Engineer: The target is a bacterial NAD(P)-binding domain-containing protein: MKLALIGATGGTGLQIIDQAIDRGHHVVAYCRRPDALTPRPGLTIVGGHLDDRDALAAALSGADAVLCTIGPKAGLAGMFGVTVMQDNLPLITSAMRDAHIDRLILLSAYGVGDTARTASPLARFAYKTLVASAYRDKEISETALAAAGLDVTRVLPVILDDGPLNPHATVRPMSTVRKVSGLPKVSRATVAAAILDAAESGATTGERLLVSAPGTISG

The starting design is a 65-residue minibinder: SADVEMLIAMIEEALDALDELEARRAAGLPPPPDLEAEVDTEGLDLPELRRRLERAMRAAERKAR

Modelled complex:
């Protein structure tokens, strides 16, 4: 497949590049700092800003899917004052329309919107105190996205870490999830695999996919 | 428990990031670059963020008892 990646220089983005190329895909990475990426076969690096509509649409042109992994870092940015997704997601969807690309795999987060109701009391406390602003930003932008008429899969990981790919991680539609226990973590490598699996299949259009550690879901 | 210990570690990490931002602001330095996000740190109420993190730390430490 030809995959257009926004967020390529982030931790999940770097994992997507490595795994997509290993799967035989071609990746077009659109990023502000092209020098942060190492050139390699199967990777096209395009430098640009998201507000450059023509440059972004040109970079997306001919892609089978757009993978979007932008968002604030965990920590301070997650607690207060972020509008990263509200500011940038409309620019991305406008460029997708210009390029005639309907397929979007969007990295969201578990606990955004009504998914928080399935979280443990400890997890809800963590989300409210550490990532409330980032989660509100995602909720607002994703609510507006619903009207865009795109084929969207949202990937909702629990707390991210930098561990190895876990082939036994739980990946399930949120509609099948009643409770998620504790305060689970999942690696960026595992989330990248789930994003690529979603890109390779049309079966998850309109779905929100939980990505969590094994044994954390009760139904 | 391990989950509560992880929450405490996450709050500590956020407090460390706040210390760095406060130190850079006091020195007249730009905020640290962020490759995964664009964040407007000029509008951040740093004293309020510190109060929220300290309150969250106290609550998490009570859960660890």

What does the site look like?

Analyst: It is largely hydrophobic. The binder's first helix lies against target L122, F125, A126, L130, I159 and L76, with its near end beside G182, L183 and K185. A binder loop meets target A77 and F80, while the third helix covers target M79, F80, L122, F125 and T129. All structures here are models, and the binding effects are predicted from them, not measured. Each mutant is compared with the parent sequence, meaning the best design so far.

Engineer: Binder L53, in the third helix, rests on target M79. What is the expected outcome of L53→K?

Analyst: Binding is likely to be severely impaired, so leucine stays. The mutant has no reliable modelled pose. Presumably, burying a charge against methionine costs too much.

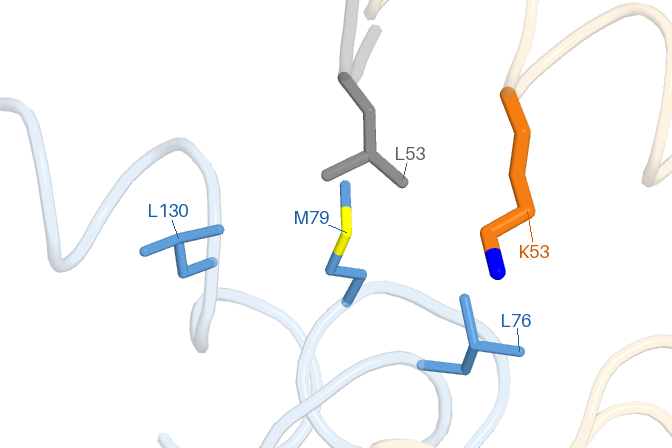
L53→K overlaid on the parent's pose, with the old side chain gray, the new one orange, and target L76, M79 and L130 blue. Dashes in these pictures mark polar contacts in a single prediction; only those that persist from model to model count as bonds in the text.

Engineer: Binder M10, in the first helix, touches target L130 and I159, while loop residue G43 has no stable contact. M10→V with G43→F: good idea or bad?

Analyst: Bad; predicted binding drops sharply, and neither is kept. No dependable pose emerges. Valine may lack methionine's reach, or the loop may need glycine's flexibility.

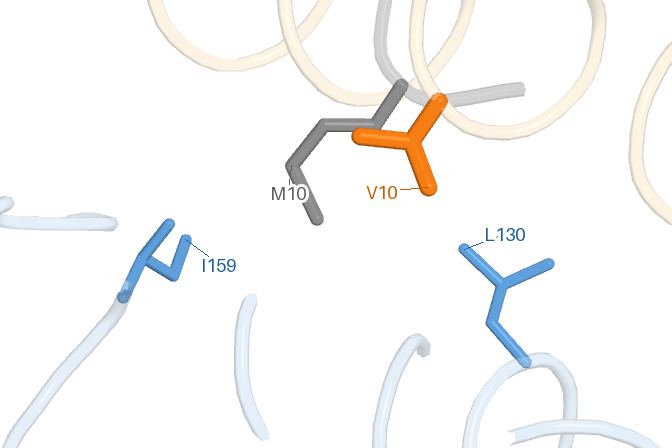
M10→V beside target L130 and I159.

Engineer: Binder A37, in the second helix, has no consistent target contact. Does A37→G tend to improve or spoil binding?

Analyst: It is predicted to do neither, so alanine stays. Glycine makes no lasting contact either, which may explain the indifference. Binder K63 picks up target F125, without evident benefit.

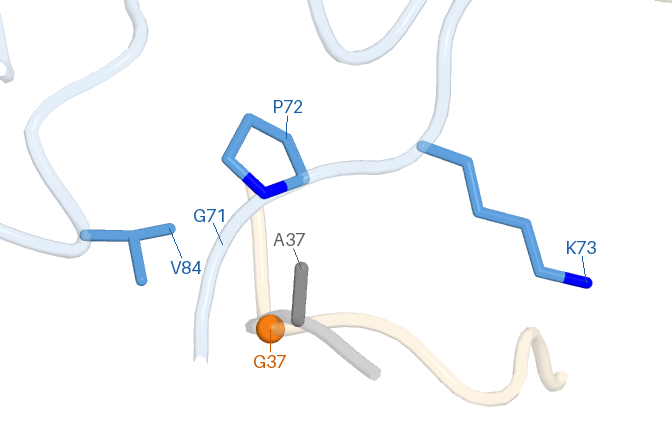
A37→G with target G71, P72, K73 and V84.

Engineer: Binder L44, in the loop, leans on target F80. Is L44→W worth synthesizing for tighter binding?

Analyst: Yes, predicted binding is far better, and this becomes the parent sequence. Tryptophan keeps target F80, reaches L76 and hydrogen-bonds to the F80 backbone. Its broad ring probably covers more of this hydrophobic patch, while its NH offers a donor that leucine's side chain lacks.

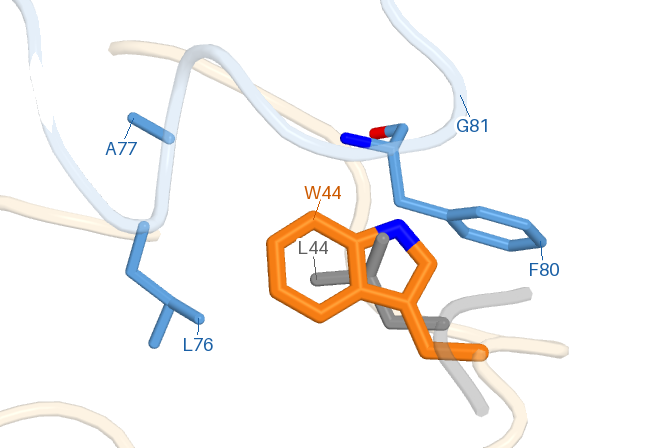
L44→W among target L76, A77, F80 and G81.

Engineer: Binder M10 sits on target L130 and I159. Binder E38, in the second helix, touches target P72 and A77 and hydrogen-bonds to the K73 backbone. Is complex formation favoured or disfavoured by M10→Q with E38→T?

Analyst: Strongly disfavoured in the prediction, so both are dropped. Glutamine only grazes target L130, and threonine touches K73 and A77 without the hydrogen bond. Binder L7 loses target A126, and target L76 trades binder L18 for L49. A polar amide on a hydrophobic patch and the missing bond could both contribute.

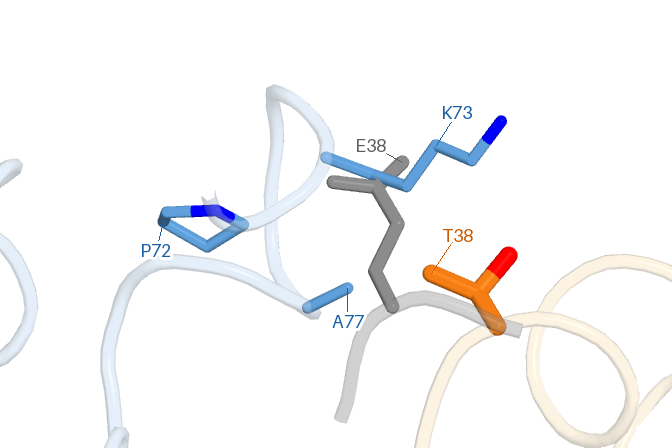
E38→T beside target P72, K73 and A77.

Engineer: Binder A59, in the third helix, contacts target F125. Give me a call on A59→V: keep, cut or indifferent?

Analyst: Keep; computed binding improves, and V59 joins W44 in the parent sequence. Valine meets the same target residue, and its extra methyl groups probably fit more snugly against the ring.

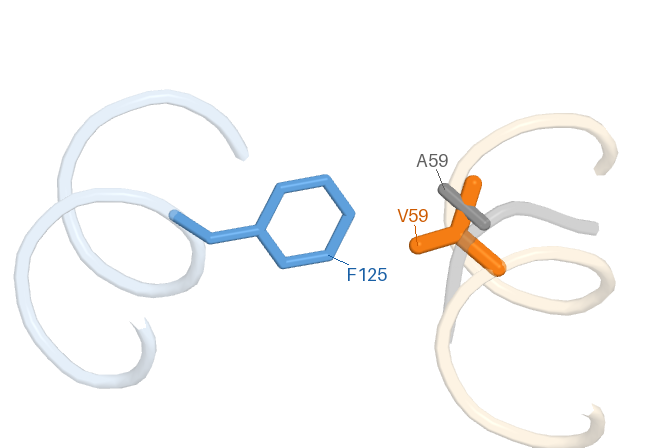
A59→V next to target F125.

Engineer: Binder R52, also in the third helix, just brushes target M79. Report the expected outcome of R52→S.

Analyst: Likely impaired relative to the parent sequence, which keeps arginine. Serine has no persistent target contact. Losing so marginal an interaction does not readily explain the result.

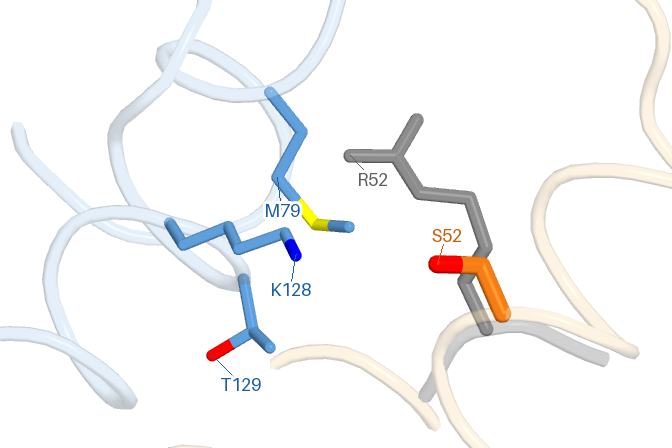
R52→S with target M79, K128 and T129.

Engineer: In the first helix, binder D3 touches target G182 and L183 and hydrogen-bonds to the L183 backbone, while M10 covers target L130 and I159. Is D3→T with M10→L a good idea or a bad one?

Analyst: Bad; expected affinity falls steeply, and the pair is discarded. The pose is too uncertain to read contacts from. Threonine may forfeit the backbone bond, or branched leucine may fit poorly where flexible methionine lies.

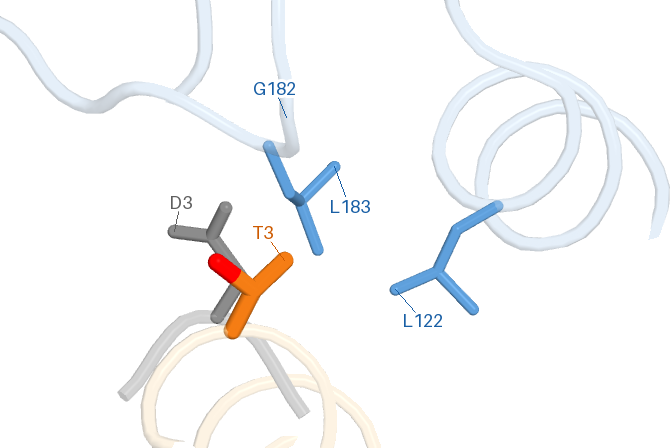
D3→T near target L122, G182 and L183.

Engineer: In that same helix, binder A2 has no regular contact, and M6 lies against target L183 and K185. Does A2→P with M6→R tend to improve or spoil binding?

Analyst: The pair is predicted to improve it, and both enter the parent sequence. Arginine hydrogen-bonds to the target's L183 backbone and still touches K185, despite their like charges. Proline stays out of the interface. The new bond may outweigh the repulsion, and proline may steady the start of the helix, but neither can be credited alone.

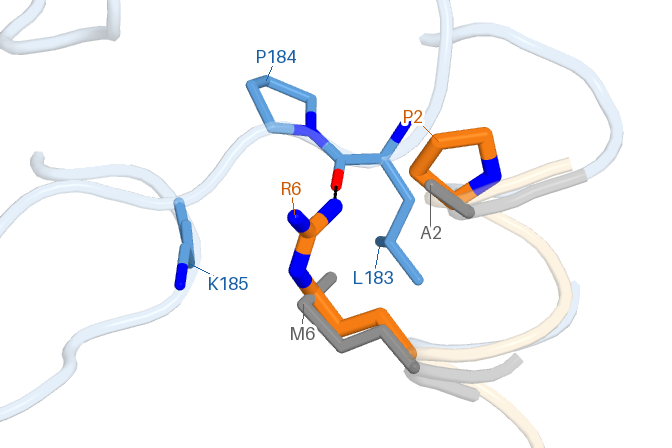
M6→R and A2→P with target L183, P184 and K185.

Engineer: Binder D3 still meets target G182 and L183, with its bond to the backbone, and M10 meets target L130 and I159. Is D3→W with M10→Y worth making for tighter binding?

Analyst: No, it is expected to bind far worse, so the parent sequence stands. Tryptophan keeps both neighbours but loses the hydrogen bond. Tyrosine keeps its own and adds target L183, while binder L7 gains target L122. The extra contact apparently cannot offset the lost bond or possible crowding by the rings.

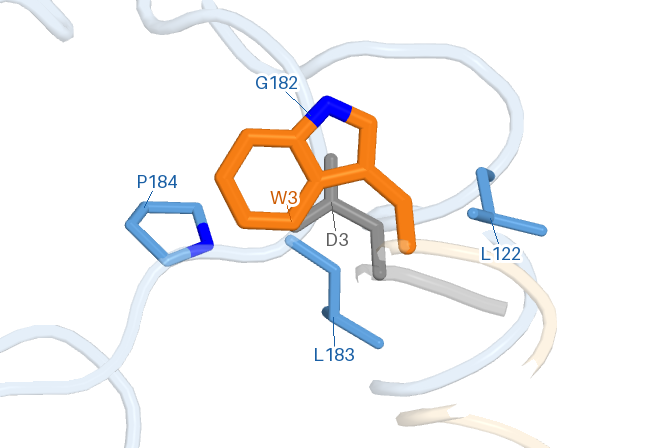
D3→W beside target L122, G182, L183 and P184.

Engineer: Further along that helix, binder L7 touches target F125 and A126, and I11 touches target L130. Do L7→Y and I11→R together favour or disfavour the complex?

Analyst: They heavily disfavour it in the model, and neither carries forward. Tyrosine adds target L130 and a hydrogen bond to T129, but arginine hardly reaches L130. The binder shifts: its L49 and A60 gain target F80 and F125, while its V4, L18 and E38 lose target L122, L76 and P72, respectively. Added bulk, added charge or both probably unseat this hydrophobic face.

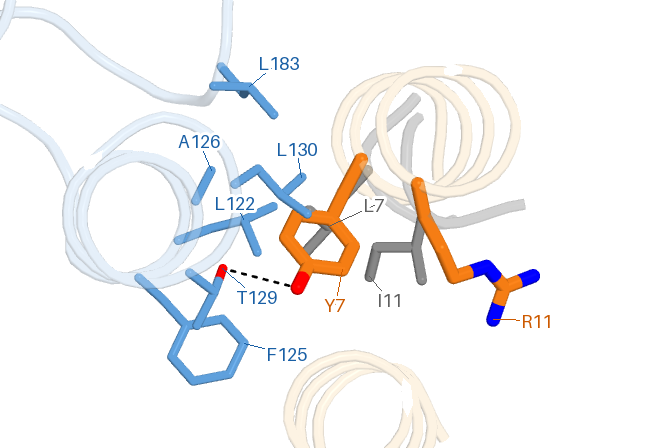
L7→Y and I11→R among target L122, F125, A126, T129 and L130.

Engineer: Binder A56, in the third helix, sits against target F125 and T129. What is the call on A56→I: keep, cut or indifferent?

Analyst: Cut; predicted binding worsens. Isoleucine has the same partners, and binder L7 and L49 gain target L122 and L76, so the contacts alone do not explain it. The space may simply suit a small side chain.

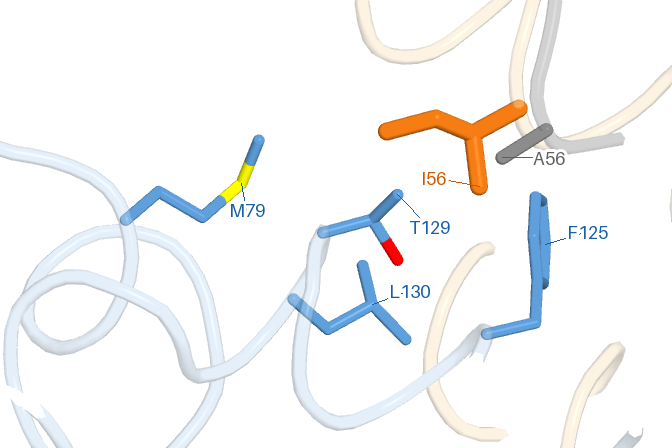
A56→I with target M79, F125, T129 and L130.

Engineer: Binder V39, in the loop, rests on target A77. What outcome is expected for V39→S?

Analyst: Binding is likely impaired, so valine stays. Serine only skims target A77, and binder E38 loses its packing against target P72 and A77. Binder D34 gains a salt bridge to target K73, and binder L49 reaches target L76, but these seemingly cannot replace the loop's hydrophobic contact.

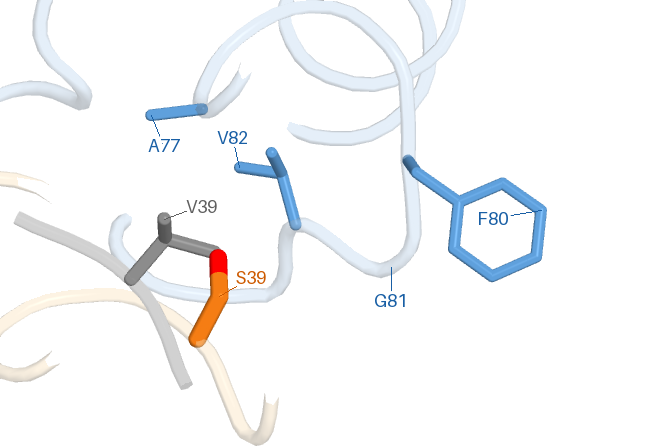
V39→S near target A77, F80, G81 and V82.

Engineer: Binder A17, in the first helix, touches target L76. A17→W: good or bad for binding?

Analyst: Bad; modelled binding drops, and alanine is retained. Tryptophan still meets target L76, but the binder moves. Its E38 exchanges target P72 and the K73 backbone bond for a salt bridge to target R32, and target A77 swaps binder L35 for W44. The large ring probably pushes the binder out of position.

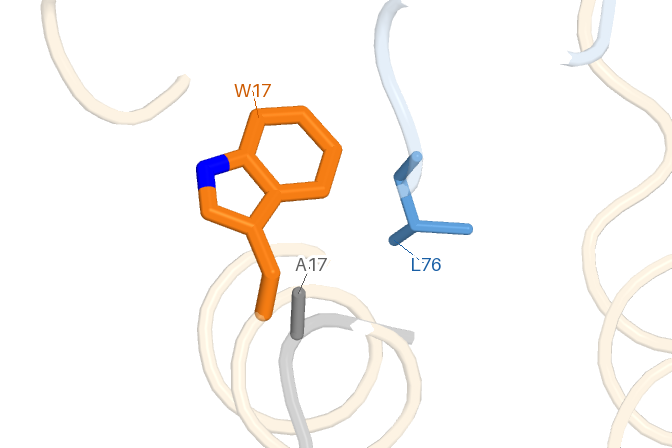
A17→W against target L76.

Engineer: Binder L49, in the third helix, contacts target M79 in the parent sequence. Would L49→F improve or spoil binding?

Analyst: It is predicted to spoil it, so leucine remains. Phenylalanine lies on target F80 instead of M79. That suggests leucine's fit against methionine is worth more than an aromatic pairing here.

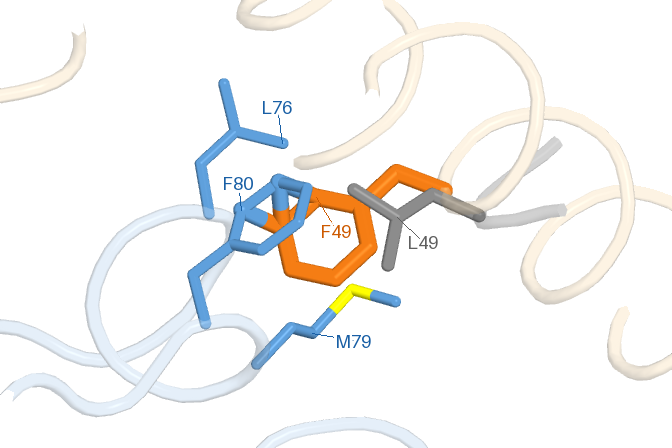
L49→F beside target L76, M79 and F80.

Engineer: Binder R6 touches target K185 and hydrogen-bonds to the L183 backbone. Binder E38 touches target P72, K73 and A77 and bonds to the K73 backbone. Is R6→V with E38→D worth synthesizing for tighter binding?

Analyst: No, it is expected to bind worse, and neither is adopted. Valine lies against target L183 and K185, while the shorter aspartate leaves its old partners for a salt bridge to target R32. Both backbone bonds disappear, and either loss could be responsible.

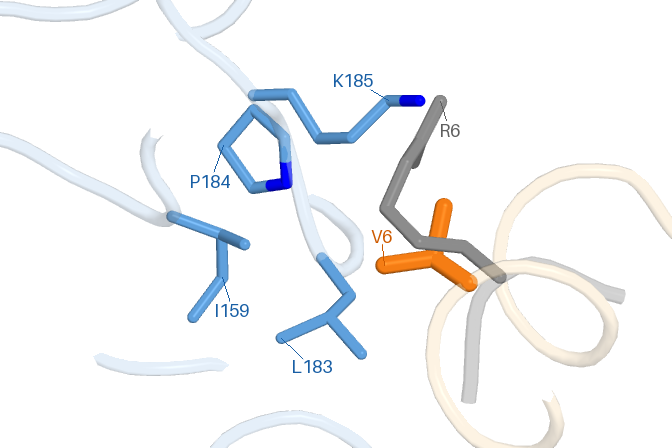
R6→V with target I159, L183, P184 and K185.

Engineer: Which design is best overall?

Analyst: The one carrying A2→P, M6→R, L44→W and A59→V. Its interface is modelled with confidence, and it is predicted to bind far better than the start: SPDVERLIAMIEEALDALDELEARRAAGLPPPPDLEAEVDTEGWDLPELRRRLERAMRVAERKAR

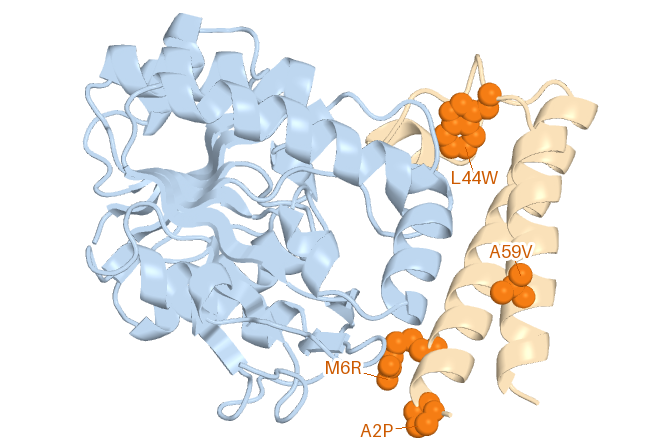
The final complex, with the target pale blue, the binder pale orange, and side chains that differ from the start as orange spheres.

Engineer: What does this target want from a binder?

Analyst: The predictions favour a closely fitted hydrophobic face, supported by hydrogen bonds to the target's loop backbones. The clearest preferences are binder W44 on target L76 and F80, and binder V59 on target F125. They also favour leucines at binder 49 and 53 against target M79, valine at 39 against target A77, and small alanines at 17 and 56. Binder R52 is preferred over serine, for unclear reasons.

Paired substitutions give less certain support to binder M10 on target L130 and I159, to aliphatic L7 and I11 beside it, and to P2 at the helix start. The same goes for binder D3 and R6 bonding to the target's L183 backbone, and binder E38 to that of target K73. Every mutant replacing M10 fares far worse, though each also carries another change.

The predictions argue against charged or polar groups in place of the central hydrophobic contacts, bulk at binder 17 and 56, phenylalanine at 49, and giving up backbone hydrogen bonds for extra packing or a salt bridge.